The starting design is a 79-residue minibinder that has no well-defined placement on its target, a bacterial VapC family toxin from a type II toxin-antitoxin system. The structures here are all modeled, so read every effect on binding as a prediction rather than a measurement.

Starting design: MDEEELREKAYRFFERLKRLYKYLFKRFDGNLEGLEDFLRRNKDTFSYFIPEDDIDEFIEFILDYLLEYAEEDDDDDDR

Target: MSLEFVLDASVTVAWLFQDETASSTDALLDELNQDGRAVVAMHWALEVSNTLLMAERRRRSSAAESAHFLGILGALPIETDQETASNAGTTALALARSHDLTLYDSAYLELAMRRNLPLATLDKDLRAAARKTGVQCLPAKL

Structure prediction before any mutation:
Amino acid sequence: MSLEFVLDASVTVAWLFQDETASSTDALLDELNQDGRAVVAMHWALEVSNTLLMAERRRRSSAAESAHFLGILGALPIETDQETASNAGTTALALARSHDLTLYDSAYLELAMRRNLPLATLDKDLRAAARKTGVQCLPAKL
Amino acid sequence: MDEEELREKAYRFFERLKRLYKYLFKRFDGNLEGLEDFLRRNKDTFSYFIPEDDIDEFIEFILDYLLEYAEEDDDDDDR
């Protein structure tokens, strides 16, 4: 089963920080281990890295855990979309206004719409906006 | 650092990353040598909380936990 999806920071960091969604987000990691692929917005790496930094500052994790996690992510079939910035002031901004999203979140929705791909996110507001625009969310259930 | 403390730190590190190491383990065709090489190439990151003289043993404990985890995962693939 080959799956391609837009991956946001919330699903990504859930792979490191085990919580109640671990089994459903692990299924997405299993897809990437097989024939699956992920596409991310240009700011994804900064969002993930910032979450790791904040977790270190709160002593939830260590710098060693962050370094190894980022190394593993580099081995996954994750493509960075190159059009996030050029769509930021047009489609992404319009989506942010219409659905009360941050621009960072609306950029993932814009990417999913533009690539005609499902959107992997744990953010409830982003999932609600995706449903209103006809974008399938992953995991299907939270 | 005494052995029990070192084992506990290795277990906490393993627990944090085990799901992601499942992916790497499969990418190395179930070969721990490739995973060991990955850990050792990144070993300097451990010096922040493991004394340098203990890092090799720390990595050995991580590999022991990963091998046990991989064996359980193979058994769970039956449907």

Each step mutates the current lead, the best binder so far, and is compared with it.

## Step 1

Q: What does Phe49→Tyr, in a binder loop, do to the starting design?

A: Predicted binding is essentially unchanged. The ring gains a hydroxyl, but neither version has a dependable pose from which to read contacts. The starting design remains the current lead.

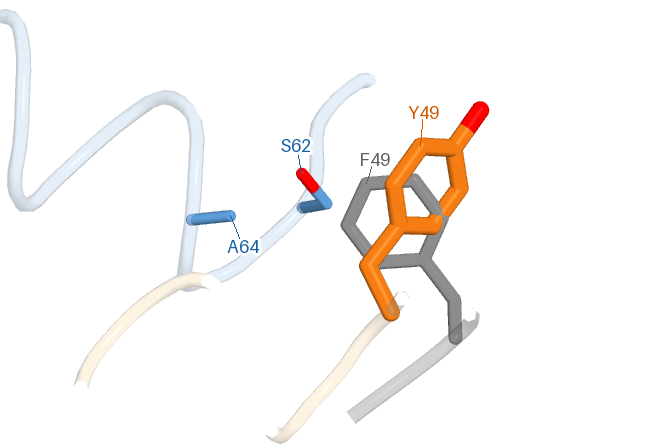
Phe49→Tyr near target Ser62 and Ala64, with the old side chain gray, the new one orange and target residues blue. Throughout, dashed lines are the polar contacts of just the one model drawn; the text follows the consensus of the predictions, so the two can differ.

## Step 2

Q: How does Tyr23→Phe, in helix 1, fare?

A: It leaves predicted binding about the same and is not kept. With or without this hydroxyl, the binder's placement is uncertain.

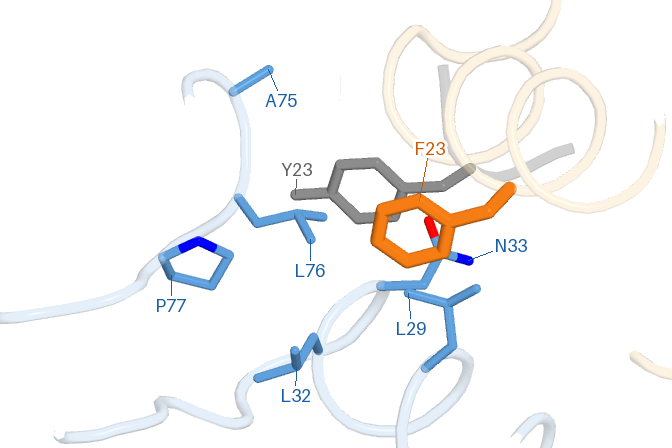
Tyr23→Phe, with target Leu29, Leu32 and Asn33.

## Step 3

Q: What follows from Phe13→His and Lys26→Tyr, both in helix 1?

A: Predicted binding is reduced, and both are dropped. One ring becomes more polar and a positive charge disappears, but without a reliable pose the cause is unclear.

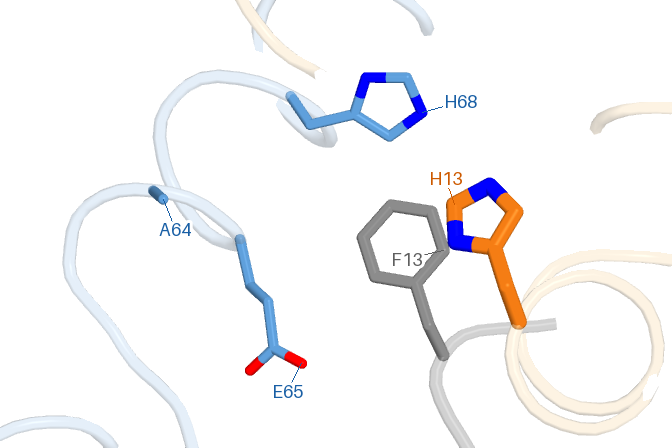
Phe13→His, with target Ala64, Glu65 and His68.

## Step 4

Q: What happens with Arg16→Pro and Leu17→Ala in helix 1?

A: The pair is predicted to bind worse and is set aside. Proline may disrupt the helix, and alanine offers less hydrophobic surface, though no trustworthy contacts support either explanation.

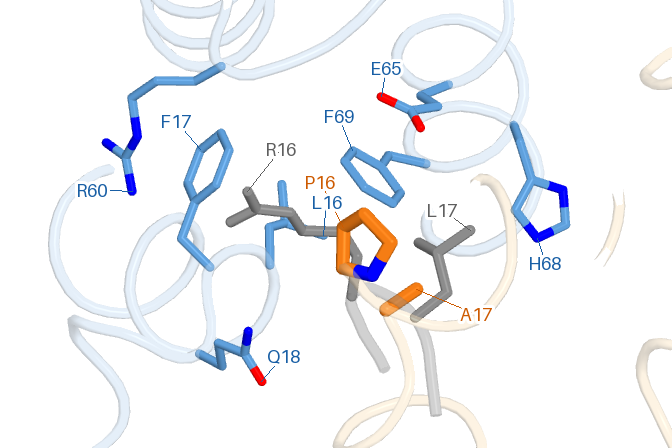
Arg16→Pro and Leu17→Ala, with target Leu16, Phe17, Glu65 and His68.

## Step 5

Q: How do Leu17→Phe and Phe28→Trp in helix 1 affect the design?

A: Predicted binding is greatly improved, making this the current lead. The binder now has a defined pose, with its Phe17 nestled among target Leu16, Glu65, His68, Phe69 and Ile72. A broad aromatic ring plausibly fills this largely hydrophobic patch better than leucine. Binder Trp28 makes no consistent target contact at this stage, but because the mutations arrive together, neither can take sole credit.

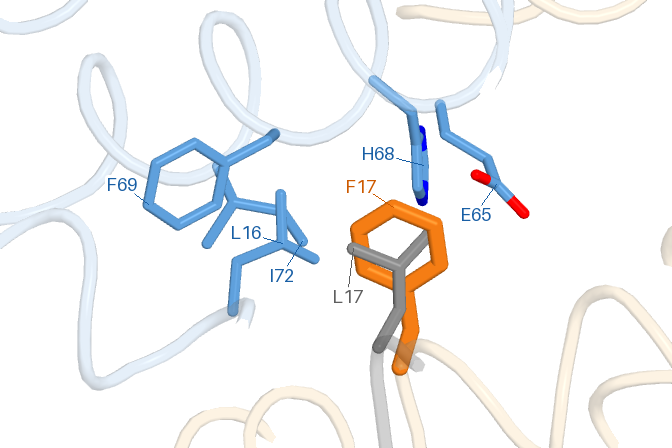
Leu17→Phe, with target Leu16, Glu65, His68, Phe69 and Ile72.

## Step 6

Q: What does Tyr23→Phe do now, paired with Phe46→Tyr in helix 2?

A: This variant is predicted to bind worse and is discarded. Binder residue 23 still lies against target Asp26, Leu29 and Asp30, its backbone hydrogen-bonded to Asn33, and residue 46 still meets target His68. Binder Arg19 even gains a hydrogen bond to target Gln18, and binder Phe38 gains contact with His68. The contacts do not explain the decline.

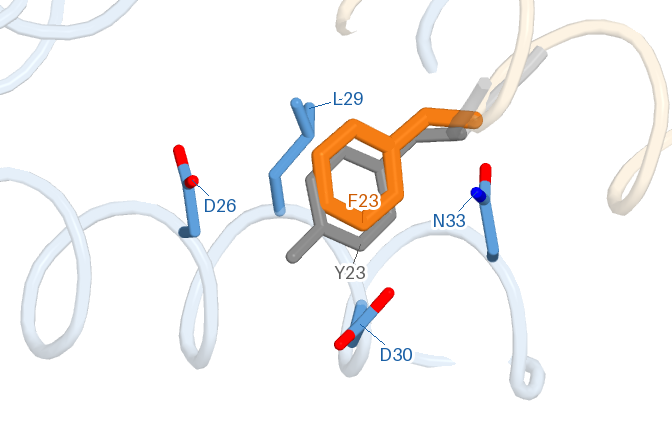
Tyr23→Phe, with target Asp26, Leu29, Asp30 and Asn33.

## Step 7

Q: What is the effect of Arg16→Glu in helix 1?

A: Predicted binding is reduced, so arginine stays. It rests against target Leu16, Phe17 and Glu65 and hydrogen-bonds to the backbone of target Arg60. Glutamate keeps only the Leu16 and Glu65 contacts and puts its negative charge beside that of Glu65, which probably causes repulsion. Binder Lys26 also loses its salt bridge to target Asp30.

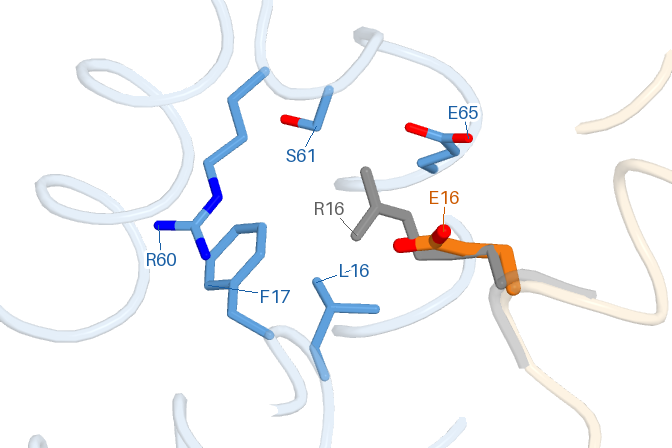
Arg16→Glu, with target Leu16, Phe17, Arg60 and Glu65.

## Step 8

Q: How does Thr45→Ser, in helix 2, compare with the current lead?

A: It is predicted to bind better and is carried forward. Both side chains touch target Ala67 and His68, but serine adds a hydrogen bond to His68. Removing threonine's methyl group may free the hydroxyl to turn toward the histidine.

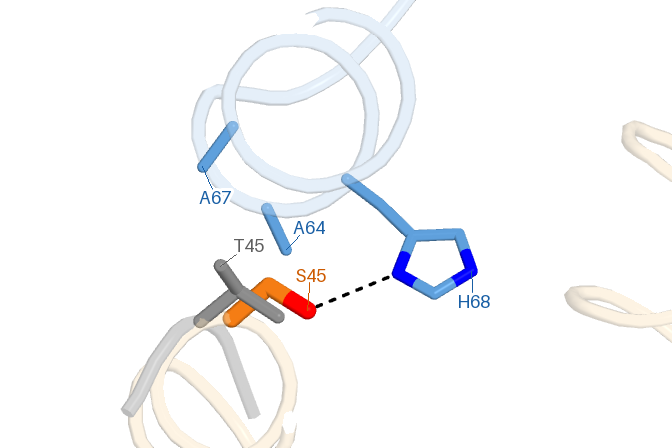
Thr45→Ser, with target Ala64, Ala67 and His68.

## Step 9

Q: What comes of combining Phe13→Lys with Phe49→Tyr?

A: Predicted binding is sharply reduced, and neither is kept. In the current lead, Phe13 covers target Ala64, Glu65 and His68, while Phe49 also touches Ala64. The variant has no reliable placement. Exchanging a ring for a flexible, charged chain may remove important packing, though the added hydroxyl at 49 could contribute too.

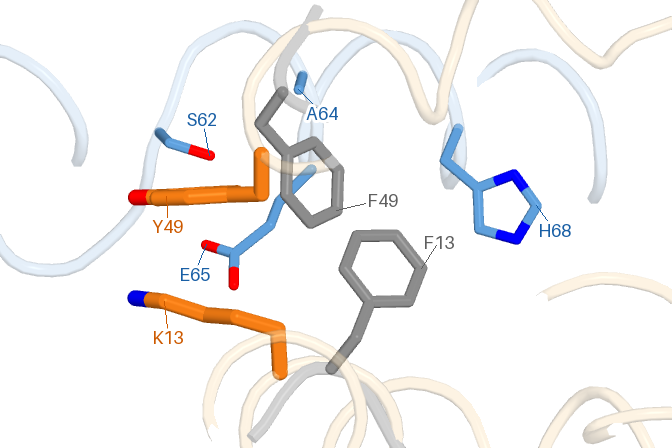
Phe13→Lys and Phe49→Tyr, with target Ala64, Glu65 and His68.

## Step 10

Q: How do Lys9→Ile and Tyr23→Val, both in helix 1, fare?

A: Together they reduce predicted binding, so the current lead stands. Neither residue at binder position 9 consistently reaches the target. Valine at 23 retains contact with target Asp26, Leu29 and Asp30, but its backbone no longer hydrogen-bonds to Asn33. Binder Tyr48 also loses contact with target Ala63. This points toward position 23 without isolating it.

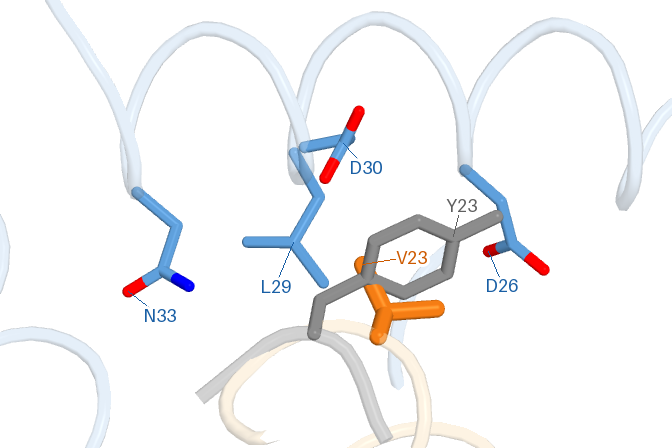
Tyr23→Val, with target Asp26, Leu29, Asp30 and Asn33.

## Step 11

Q: What happens with Phe17→Asn in helix 1 and Tyr48→Arg in helix 2?

A: The design is predicted to bind far worse and is dropped. Binder Phe17 normally occupies the patch around target Leu16, Phe69 and Ile72, while binder Tyr48 lies over target Ala63 and Ala64. With both replaced, the pose becomes uncertain. Polar and charged side chains probably suit these nonpolar surfaces poorly, but each mutation's share is unknown.

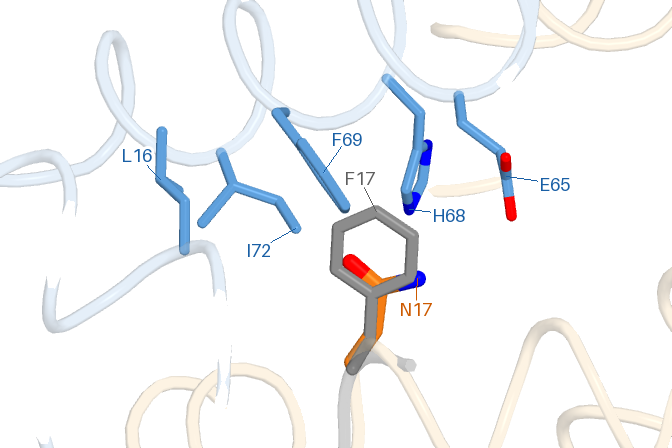
Phe17→Asn, with target Leu16, His68, Phe69 and Ile72.

## Step 12

Q: What does Phe46→Leu do in helix 2?

A: Predicted binding is reduced, and phenylalanine is retained. Its ring sits against target His68, which leucine only grazes, suggesting that the ring's reach or flat face matters. Elsewhere, binder Tyr23 loses contact with target Asp30.

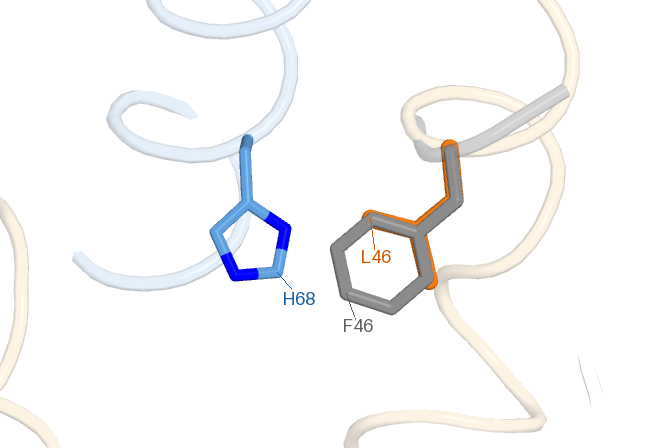
Phe46→Leu, with target His68.

## Step 13

Q: How does Tyr23→Val behave on its own?

A: It is again predicted to bind worse and is not adopted. Contacts with target Asp26, Leu29 and Asp30 persist, and binder Leu24 newly touches target Asn33, but the hydrogen bond from residue 23's backbone to Asn33 disappears. Valine alone is therefore enough to lower predicted binding. Its short, branched side chain may shift the helix locally.

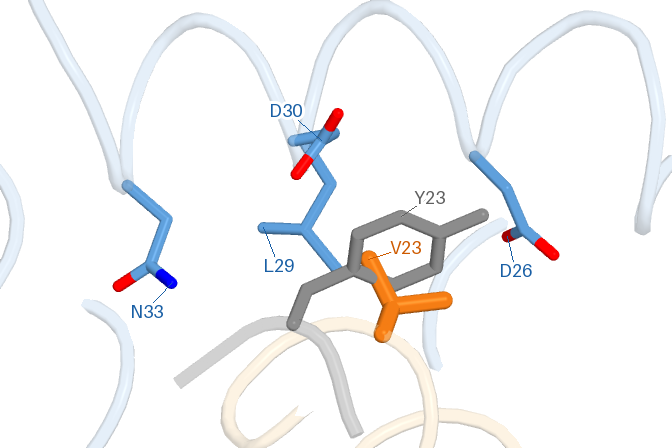
Tyr23→Val, with target Asp26, Leu29, Asp30 and Asn33.

## Step 14

Q: What follows from Arg27→Leu in helix 1 and Leu32→Ile in helix 2?

A: Predicted binding is improved, and both mutations join the current lead. Binder Arg27 only brushes target Asn33, whereas Leu27 hydrogen-bonds to it through its own backbone. Binder residue 32 has no lasting target contact in either form, and binder Arg16 loses its hydrogen bond to the backbone of target Arg60. The pair may seat helix 1 more favorably near Asn33, though either mutation could be responsible.

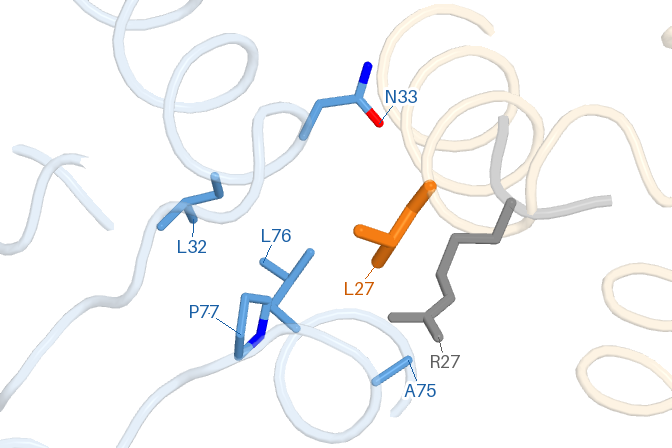
Arg27→Leu, with the old binder laid onto the new pose near target Leu32, Asn33 and Leu76.

## Step 15

Q: What is the effect of Tyr23→Leu together with Phe49→Leu?

A: The pair reduces predicted binding and is set aside. Binder Tyr23 touches target Leu29 and Asp30, while its replacement reaches only Leu29. In the loop, leucine fails to maintain phenylalanine's contact with target Ala64. Both smaller side chains seem to cover less of the target than the rings do.

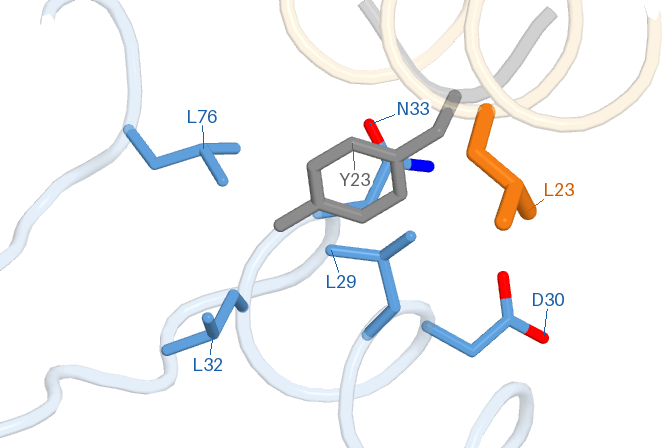
Tyr23→Leu, with target Leu29, Asp30 and Asn33.

## Step 16

Q: How do Leu27→Phe and Phe46→Val affect the design?

A: Predicted binding is greatly reduced, so neither is kept. Binder Phe27 preserves the backbone hydrogen bond to target Asn33 and adds packing there, and binder Arg16 regains its bond to the backbone of target Arg60. Valine at 46, however, loses the contact with target His68. That loss is a plausible cause, consistent with step 12, although a cost from Phe27 cannot be excluded.

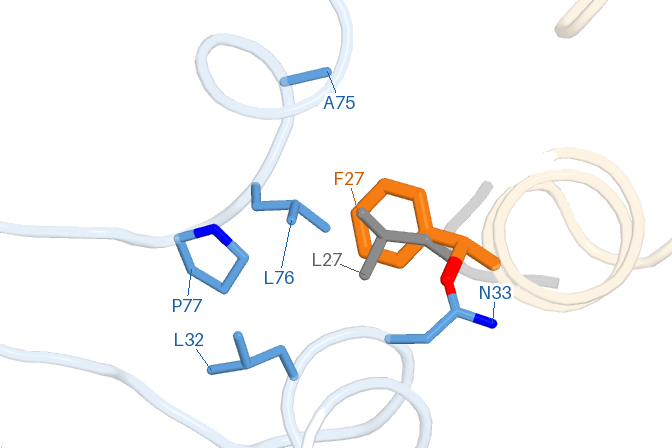
Leu27→Phe, with target Leu32, Asn33 and Leu76.

## The resulting design

The best design overall comes from step 14 and carries Leu17→Phe, Arg27→Leu, Phe28→Trp, Leu32→Ile and Thr45→Ser. It is predicted to bind far better than the start, with a confidently modeled interface.

Final design: MDEEELREKAYRFFERFKRLYKYLFKLWDGNIEGLEDFLRRNKDSFSYFIPEDDIDEFIEFILDYLLEYAEEDDDDDDR

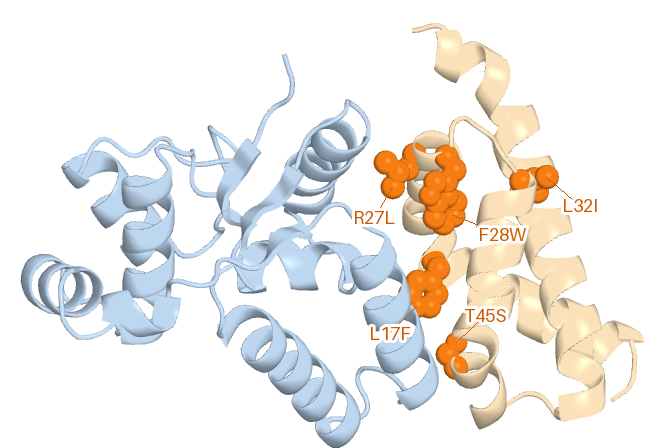
The final complex, with the target pale blue, the binder pale orange and side chains that differ from the start as orange spheres.

## What this target wants

The predictions favor aromatic and hydrophobic side chains along the target helix running from Ala63 to Ala75. Binder Phe17, Leu20 and Leu24 cover the patch around target Phe69 and Ile72. Binder Phe13, Tyr21, Phe38 and Phe46 surround target His68, which also hydrogen-bonds with binder Tyr21 and Ser45. Single mutations support phenylalanine over leucine at 46 and serine over threonine at 45. At the edges, binder Tyr48 and Phe49 meet target Ala64, and binder Trp28 now reaches target Ala75.

Near the target's acidic residues, the models favor complementary charge: binder Arg16 forms a salt bridge with target Glu65, and binder Arg19 with target Asp26. They also favor tyrosine at 23, against target Leu29 and Asp30, and the binder's Leu27 and Ile32 pair, with the backbone at 27 bonded to target Asn33.

The predictions argue against a negative charge at binder position 16 and smaller aliphatic side chains at 23 or 46. On the less direct evidence of paired mutations, they also discourage replacing the rings at 13, 17 and 48 with strongly polar or charged side chains.